The target is a DUF6894 domain-containing protein from Microvirga.

Target sequence: MPLYFLHIRNGDKLEIDPDGMELPDQDAALIEALKVARELLDEVADLGRDAVIEIADGTGETVLTVPFSDAVRPH

Starting nanobody, numbered sequentially along the chain: QLQLVESGGGLVQAGGSMRLSCAASRNDRLVVAGWHRQAPGKQRELVAKIVVGTPSYADSVKGRFTISRDNTKNTVYLQMNSLKVEDTAVYYCAALSIRDLERYWGQGTQVTVSS

Predicted starting complex, target first:
Amino acid sequence: MPLYFLHIRNGDKLEIDPDGMELPDQDAALIEALKVARELLDEVADLGRDAVIEIADGTGETVLTVPFSDAVRPH
Amino acid sequence: QLQLVESGGGLVQAGGSMRLSCAASRNDRLVVAGWHRQAPGKQRELVAKIVVGTPSYADSVKGRFTISRDNTKNTVYLQMNSLKVEDTAVYYCAALSIRDLERYWGQGTQVTVSS
Repeated sequence: MPLYFLHIRNGDKLEIDPDGMELPDQDAALIEALKVARELLDEVADLGRDAVIEIADGTGETVLTVPFSDAVRPH
Repeated sequence: QLQLVESGGGLVQAGGSMRLSCAASRNDRLVVAGWHRQAPGKQRELVAKIVVGTPSYADSVKGRFTISRDNTKNTVYLQMNSLKVEDTAVYYCAALSIRDLERYWGQGTQVTVSS
């Protein structure tokens, strides 16, 4: 399975995913990123407005960017 | 599986300083880590945390306590200065492992501030 890296950007700070995850495709990587963002919901007030998960593939290319706002339910 | 081990607690005079350490038993990706405390008869409260490299503090400890992290040793520190009797509590390390999406707690270390 392809390797995906779920980096977390908070303003100028980038928390690098050192190991990555073997996931079958980009849709699976998006689902995993949303789980991570959901677990961080209690911490959203401590994150910058532009905080995102940057999903990179094995070449190091960012293939998806997932804002933490995508995990928050407005209703 | 993951264990968090606190150390550095003990007895200290008011106005003194103390440094707590929290070591993780394996190299997990800990994007949220922090310290909580519980005084006798009170509920456990957040003292300080680091969220994706950004620290935050409870109002009662701002300016006196500093949280920091050494990623090379997978260790979180709490530097406590200008200690007050009111800081007496059991201090617990807590962290979220993003690898398994689980929250972990240490067993606690006693900090006693005498007047």

All structures and binding outcomes described here are computed predictions, and none has been measured.

## Candidate 1

Q: What does L96->F, in the binder's CDR3, do to the starting design?

A: Predicted affinity increases. Leucine lies against the target's helical residues E39 and L40, and the larger phenylalanine also reaches E43. Binder V32 and V51 shift from target E43 to V44, binder I98 meets target L40, and binder K49 loses its salt bridge to E43. Better coverage of the helix's nonpolar surface may explain the gain. This design becomes the parent, the best so far, on which further changes are made.

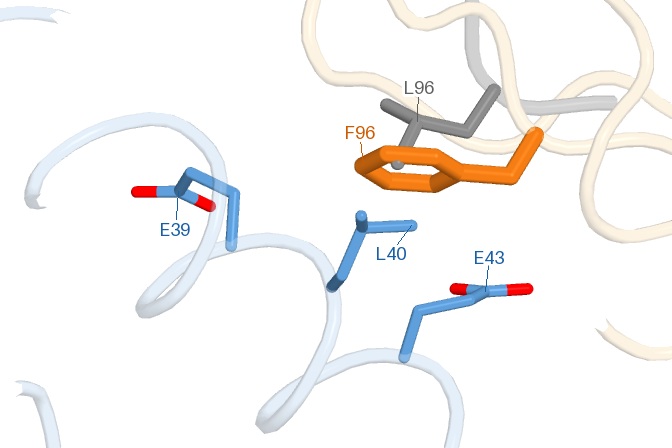
L96->F beside target E39, L40 and E43, with the old side chain gray, the new one orange and target residues blue. Only one of the repeated predictions is pictured each time, with dashes for its possible hydrogen bonds; only those that persist from model to model count as bonds in the text.

## Candidate 2

Q: How does the parent respond to R29->G in CDR1?

A: The change is predicted to be harmless, ranking about the same. Arginine forms a hydrogen bond to the target's L6 backbone and a salt bridge to D17, and rests against P18. Glycine only grazes that area. New contacts elsewhere, including binder N27 against target P18 and a backbone hydrogen bond from binder G53 to target K13, may compensate. The parent keeps R29.

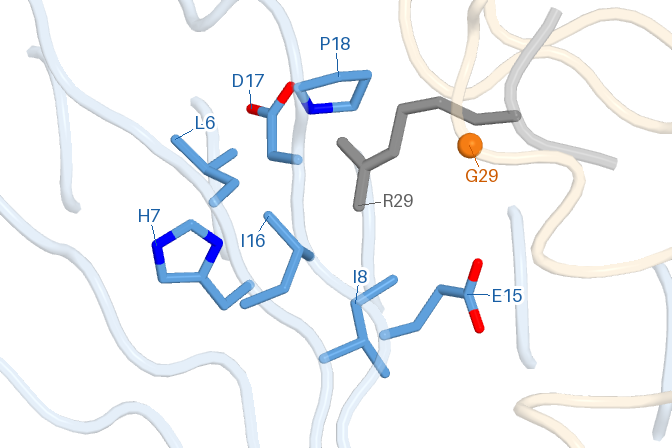
R29->G near target L6, E15, I16, D17 and P18.

## Candidate 3

Q: What follows from G53->R in CDR2?

A: The candidate ranks far worse. Glycine makes only glancing contact with target K13, and with arginine the binder cannot be placed reliably. The loop may need glycine's small size or backbone freedom, but there are no dependable new contacts to confirm this.

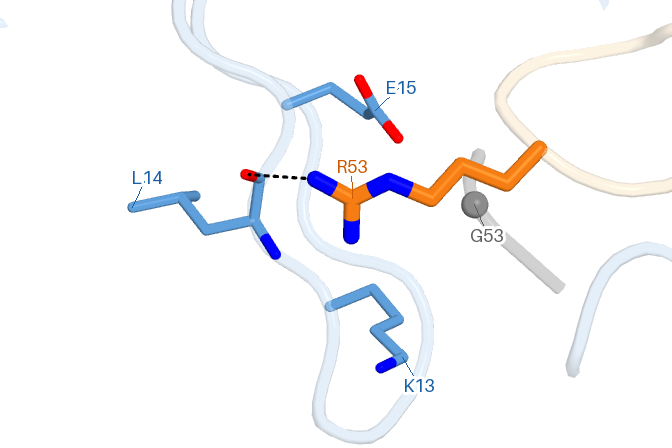
G53->R with target K13, L14 and E15.

## Candidate 4

Q: How does V51->F in CDR2 fare?

A: It brings a large predicted gain. Valine rests against target V44 alone, whereas phenylalanine also reaches the target's I8, N10, L47, G48, A51 and F68, and its backbone hydrogen-bonds to N10. The ring appears to fill a mostly hydrophobic pocket between strand and helices. Nearby, binder K49 trades its salt bridge with target D46 for a hydrogen bond to the E43 backbone and contact with L47. The new parent carries V51->F + L96->F.

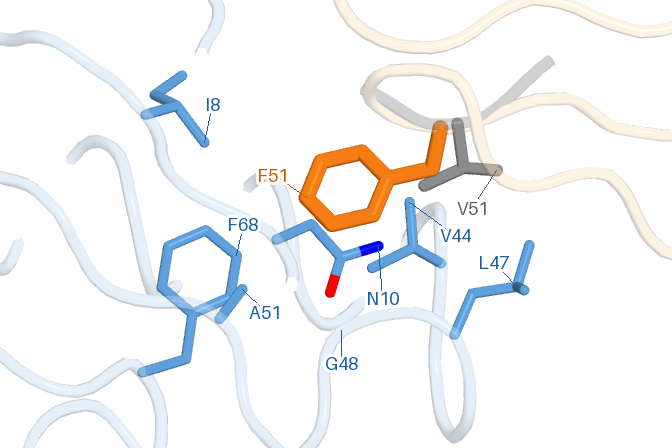
V51->F among target I8, N10, V44, L47, G48, A51 and F68.

## Candidate 5

Q: What is the effect of V32->K in CDR1?

A: Predicted affinity decreases sharply. Valine makes nonpolar contact with target V44, while lysine turns to target E43, forming a salt bridge and a hydrogen bond to its backbone. Binder F51 also loses target I8, and binder L101 loses target K35. The new charge pair probably cannot repay the disturbed packing.

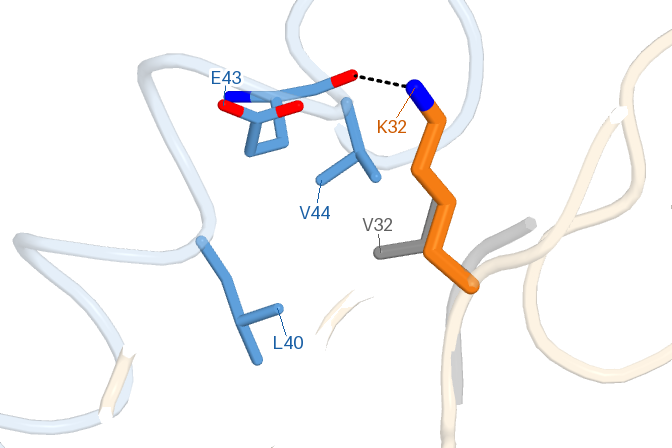
V32->K beside target L40, E43 and V44.

## Candidate 6

Q: Where does V52->N, in CDR2, rank against the parent?

A: It ranks worse. Valine lies across the target's strand residues I8, N10, K13, L14 and E15. Asparagine replaces that broad contact with hydrogen bonds to the backbone of I8 and K13. An amide must shed water to make such bonds, so they may be worth less than valine's close fit.

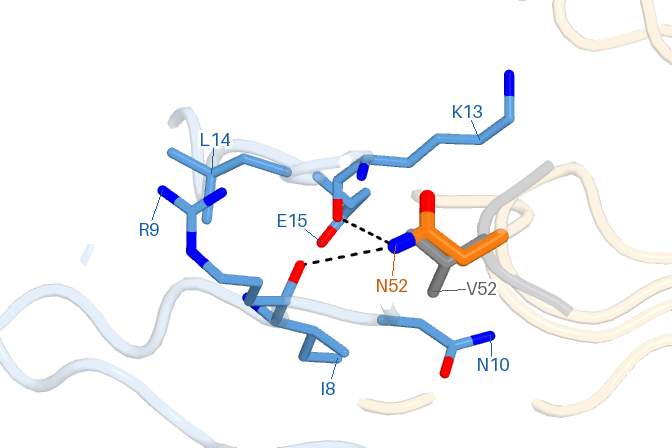
V52->N against target I8, N10, K13, L14 and E15.

## Candidate 7

Q: What happens with L101->W in CDR3?

A: The change is predicted to diminish binding greatly. Leucine sits along the target helix at K35, V36 and E39. Tryptophan gives up K35 and reaches L40, while binder F96 loses its contact with target E39. The bulky ring may suit this spot less well and crowd its neighbor.

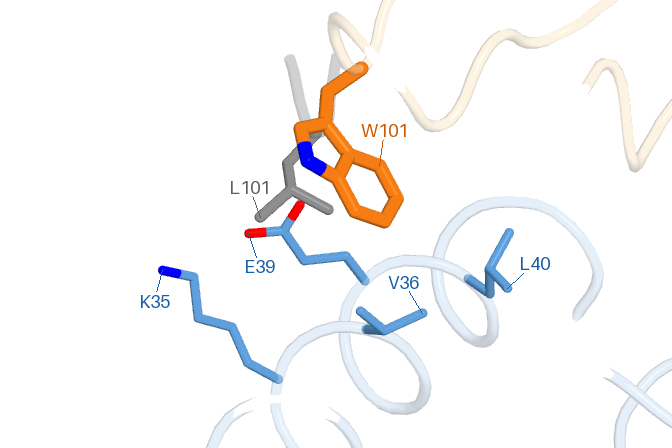
L101->W along target K35, V36, E39 and L40.

## Candidate 8

Q: With F51 now in the binder, what does the CDR3 reversal F96->L do?

A: The result is a predicted loss. Both side chains touch target E39, L40 and E43, and binder F51 and I98 even gain contact with L40, so the contacts alone do not explain it. The flat ring may cover the same surface more fully. The preference for phenylalanine seen in candidate 1 holds, and F96 stays.

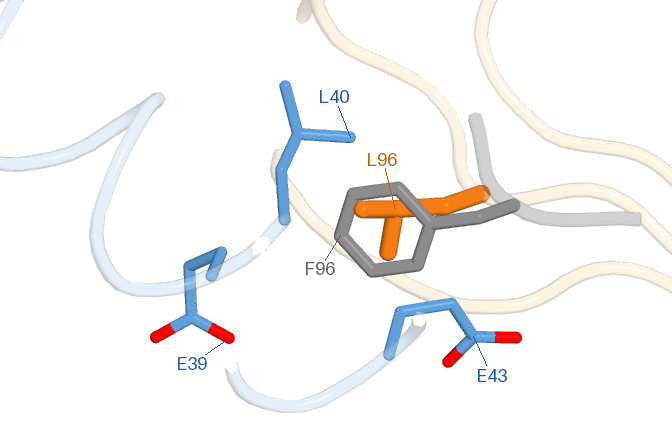
F96->L next to target E39, L40 and E43.

## Candidate 9

Q: And F96->Y, at the same binder position?

A: Predicted affinity decreases. Tyrosine keeps the ring's contacts with target E39, L40 and E43 and adds a hydrogen bond to E39. No lost contact accounts for the result. One possibility is that taking water away from the hydroxyl and the glutamate costs more than their bond returns.

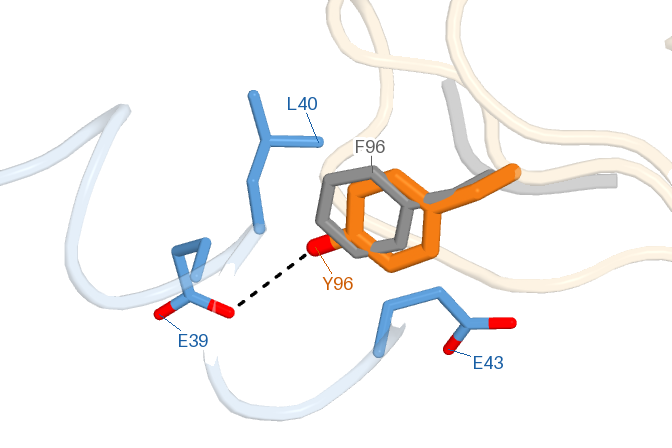
F96->Y with target E39, L40 and E43.

## Candidate 10

Q: How does L101->V in CDR3 compare with the parent?

A: It is predicted to be harmful. The shorter valine retains target E39 but no longer reaches K35 or V36. Taken with the tryptophan result, this suggests that leucine has the length to span this stretch of helix without disturbing adjacent binder residues.

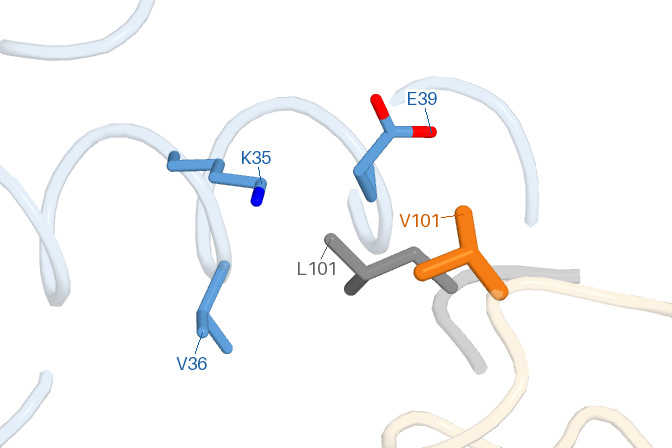
L101->V beside target K35, V36 and E39.

## Candidate 11

Q: What comes of V52->A in CDR2?

A: This candidate ranks worse. Where valine fits closely against the target's strands, alanine only brushes I8, N10, K13 and E15. Binder R29 gains a hydrogen bond to the backbone of target E15, but that apparently does not make up for the missing nonpolar surface.

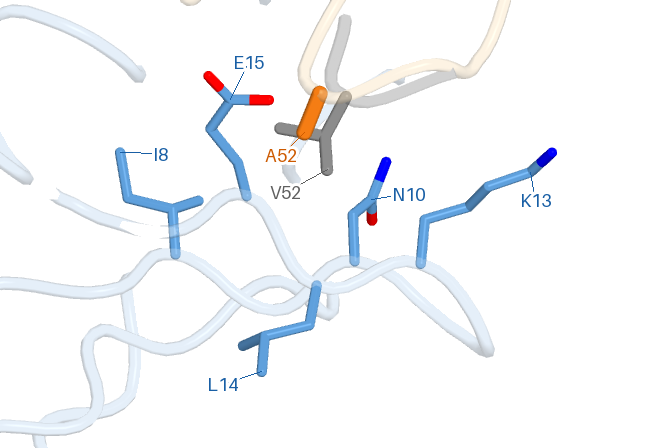
V52->A near target I8, N10, K13, L14 and E15.

## Candidate 12

Q: What does F51->Y in CDR2 do to predicted binding?

A: It causes a large predicted loss. The parent's phenylalanine sits among target I8, V44, L47 and F68, but the tyrosine variant yields no trustworthy bound arrangement. Since the side chains differ only by a hydroxyl, the pocket may lack either room or a polar partner for that group.

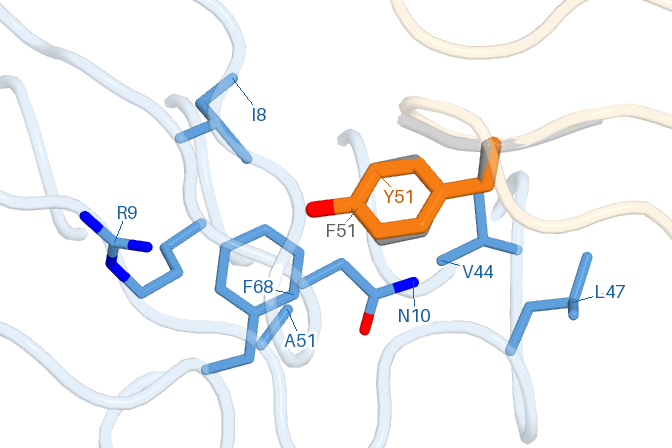
F51->Y laid onto the parent's pose, with target I8, N10, V44, L47, A51 and F68.

## Candidate 13

Q: How does the CDR3 change R103->H turn out?

A: It is predicted to diminish binding. Arginine forms a salt bridge with E43 on the target helix. Histidine still touches E43 and hydrogen-bonds to it, but it is shorter and mostly uncharged at neutral pH. The lost charge pairing is the likely cost.

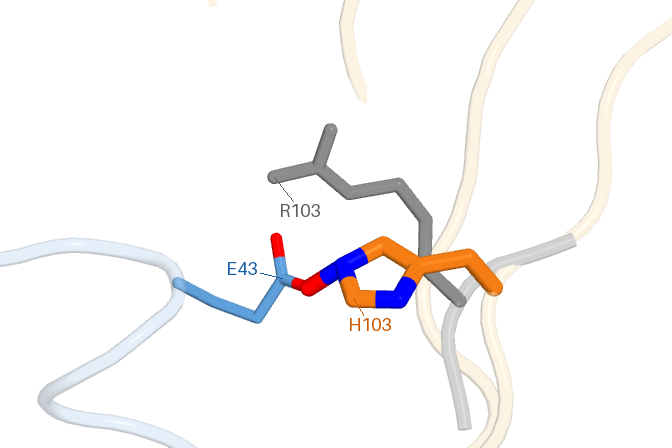
R103->H with target E43.

## Candidate 14

Q: What is the outcome of F51->I in CDR2?

A: Predicted affinity decreases steeply. Isoleucine preserves the backbone hydrogen bond to target N10, but of the ring's packing partners it keeps only V44. Binder K49 also lets go of target E43 and L47, and binder V52 of target K13. Hydrophobic character alone seems insufficient without the ring's reach.

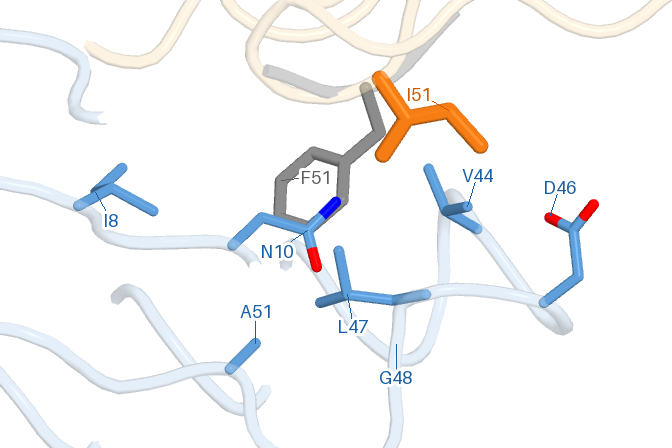
F51->I among target I8, N10, V44, L47, G48 and A51.

## Candidate 15

Q: What about F51->N at the same site?

A: It ranks far worse than the parent. The modelled complex is too uncertain to say what, if anything, replaces the ring's contacts. A small polar amide would be expected to suit a pocket lined by target I8, V44, L47 and F68 poorly.

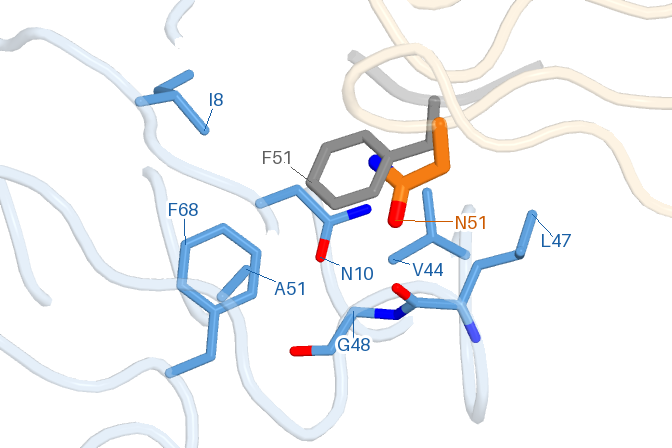
F51->N overlaid on the parent's pose, with target I8, N10, V44, L47 and F68.

## Candidate 16

Q: How does V52->Y in CDR2 affect the design?

A: The change is predicted to be very harmful. Valine nestles against the target's strands around I8 and K13, whereas tyrosine leaves the binder without a dependable placement. The ring may simply be too large. Alongside alanine and asparagine, it points to a site that suits a modest nonpolar side chain.

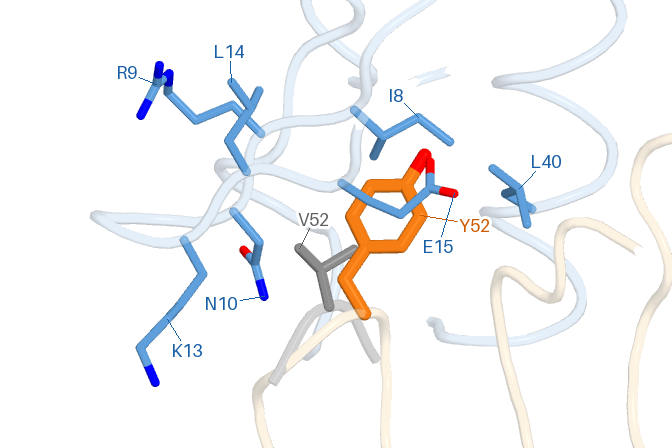
V52->Y laid onto the parent's pose, near target I8, N10, K13, E15 and L40.

## Candidate 17

Q: Where does F51->L in CDR2 leave the design?

A: It ranks far worse. Leucine touches target V44 and L47 but loses I8, G48, A51 and F68, along with the contact and hydrogen bond at N10. All the variants at this position fit the idea of a pocket that prefers a large, flat, wholly nonpolar side chain.

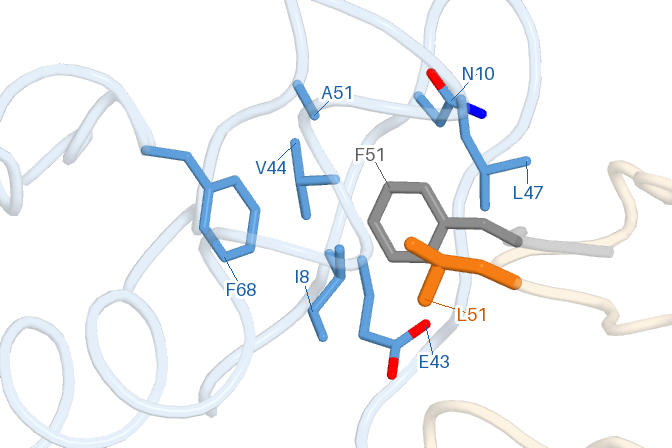
F51->L among target I8, N10, V44, L47, A51 and F68.

## Candidate 18

Q: What does V31->R in CDR1 bring?

A: The outcome is a large predicted loss. Arginine keeps valine's contacts with target I8 and E15, adding a salt bridge to E15 and a hydrogen bond to the L6 backbone. Binder R29 loses its own bond to target L6 and its packing against D17. Since removing R29's side chain is tolerated in candidate 2, these contacts do not readily explain the drop. Confining a long, charged side chain beside target I8 may be costly.

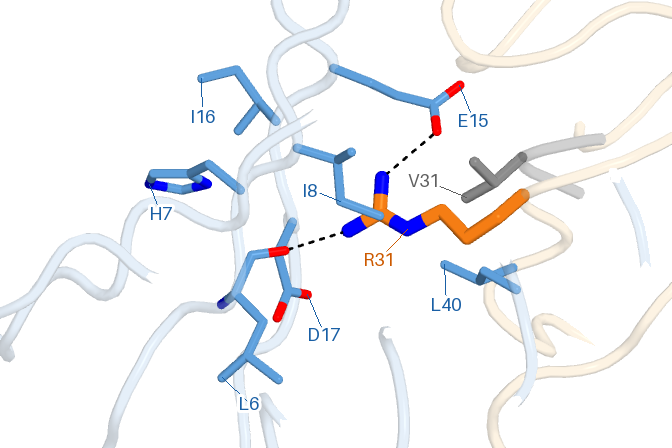
V31->R near target L6, I8, E15 and D17.

## The resulting design

The best design is candidate 4, carrying V51->F + L96->F. It ranks far better than the starting nanobody, and its interface is predicted with confidence.

Final sequence: QLQLVESGGGLVQAGGSMRLSCAASRNDRLVVAGWHRQAPGKQRELVAKIFVGTPSYADSVKGRFTISRDNTKNTVYLQMNSLKVEDTAVYYCAAFSIRDLERYWGQGTQVTVSS

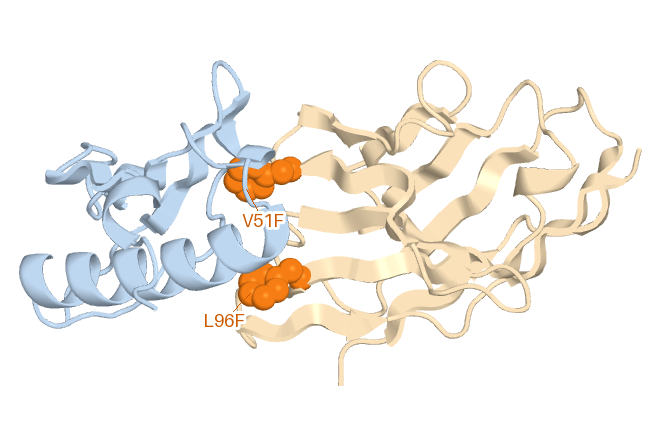
The whole final complex, with the target pale blue, the binder pale orange and the changed side chains F51 and F96 as orange spheres.

## What this target wants from a binder

The predictions favor nonpolar side chains closely matched in size to their sites. Foremost is phenylalanine at binder position 51, in the pocket formed by target I8, V44, L47 and F68, where aliphatic residues, asparagine and even tyrosine rank far worse. At binder position 96, phenylalanine is again preferred to leucine or tyrosine, covering target E39, L40 and E43.

Around these rings, the predictions favor keeping binder V31 and V52 against the target's strands, binder V32 against target V44, and binder L101 along the helix. Binder position 53 does better as glycine than as arginine. Positive charge appears useful at binder R103, opposite target E43, while binder R29 seems dispensable in the one setting tried.

The predictions argue against long, charged residues at binder positions 31 and 32, and against either bulky rings or smaller side chains at 52 and 101. An added hydrogen bond or salt bridge is no assurance of a predicted gain here, since V31->R, V32->K, V52->N and F96->Y all make new polar contacts and all rank below the parent.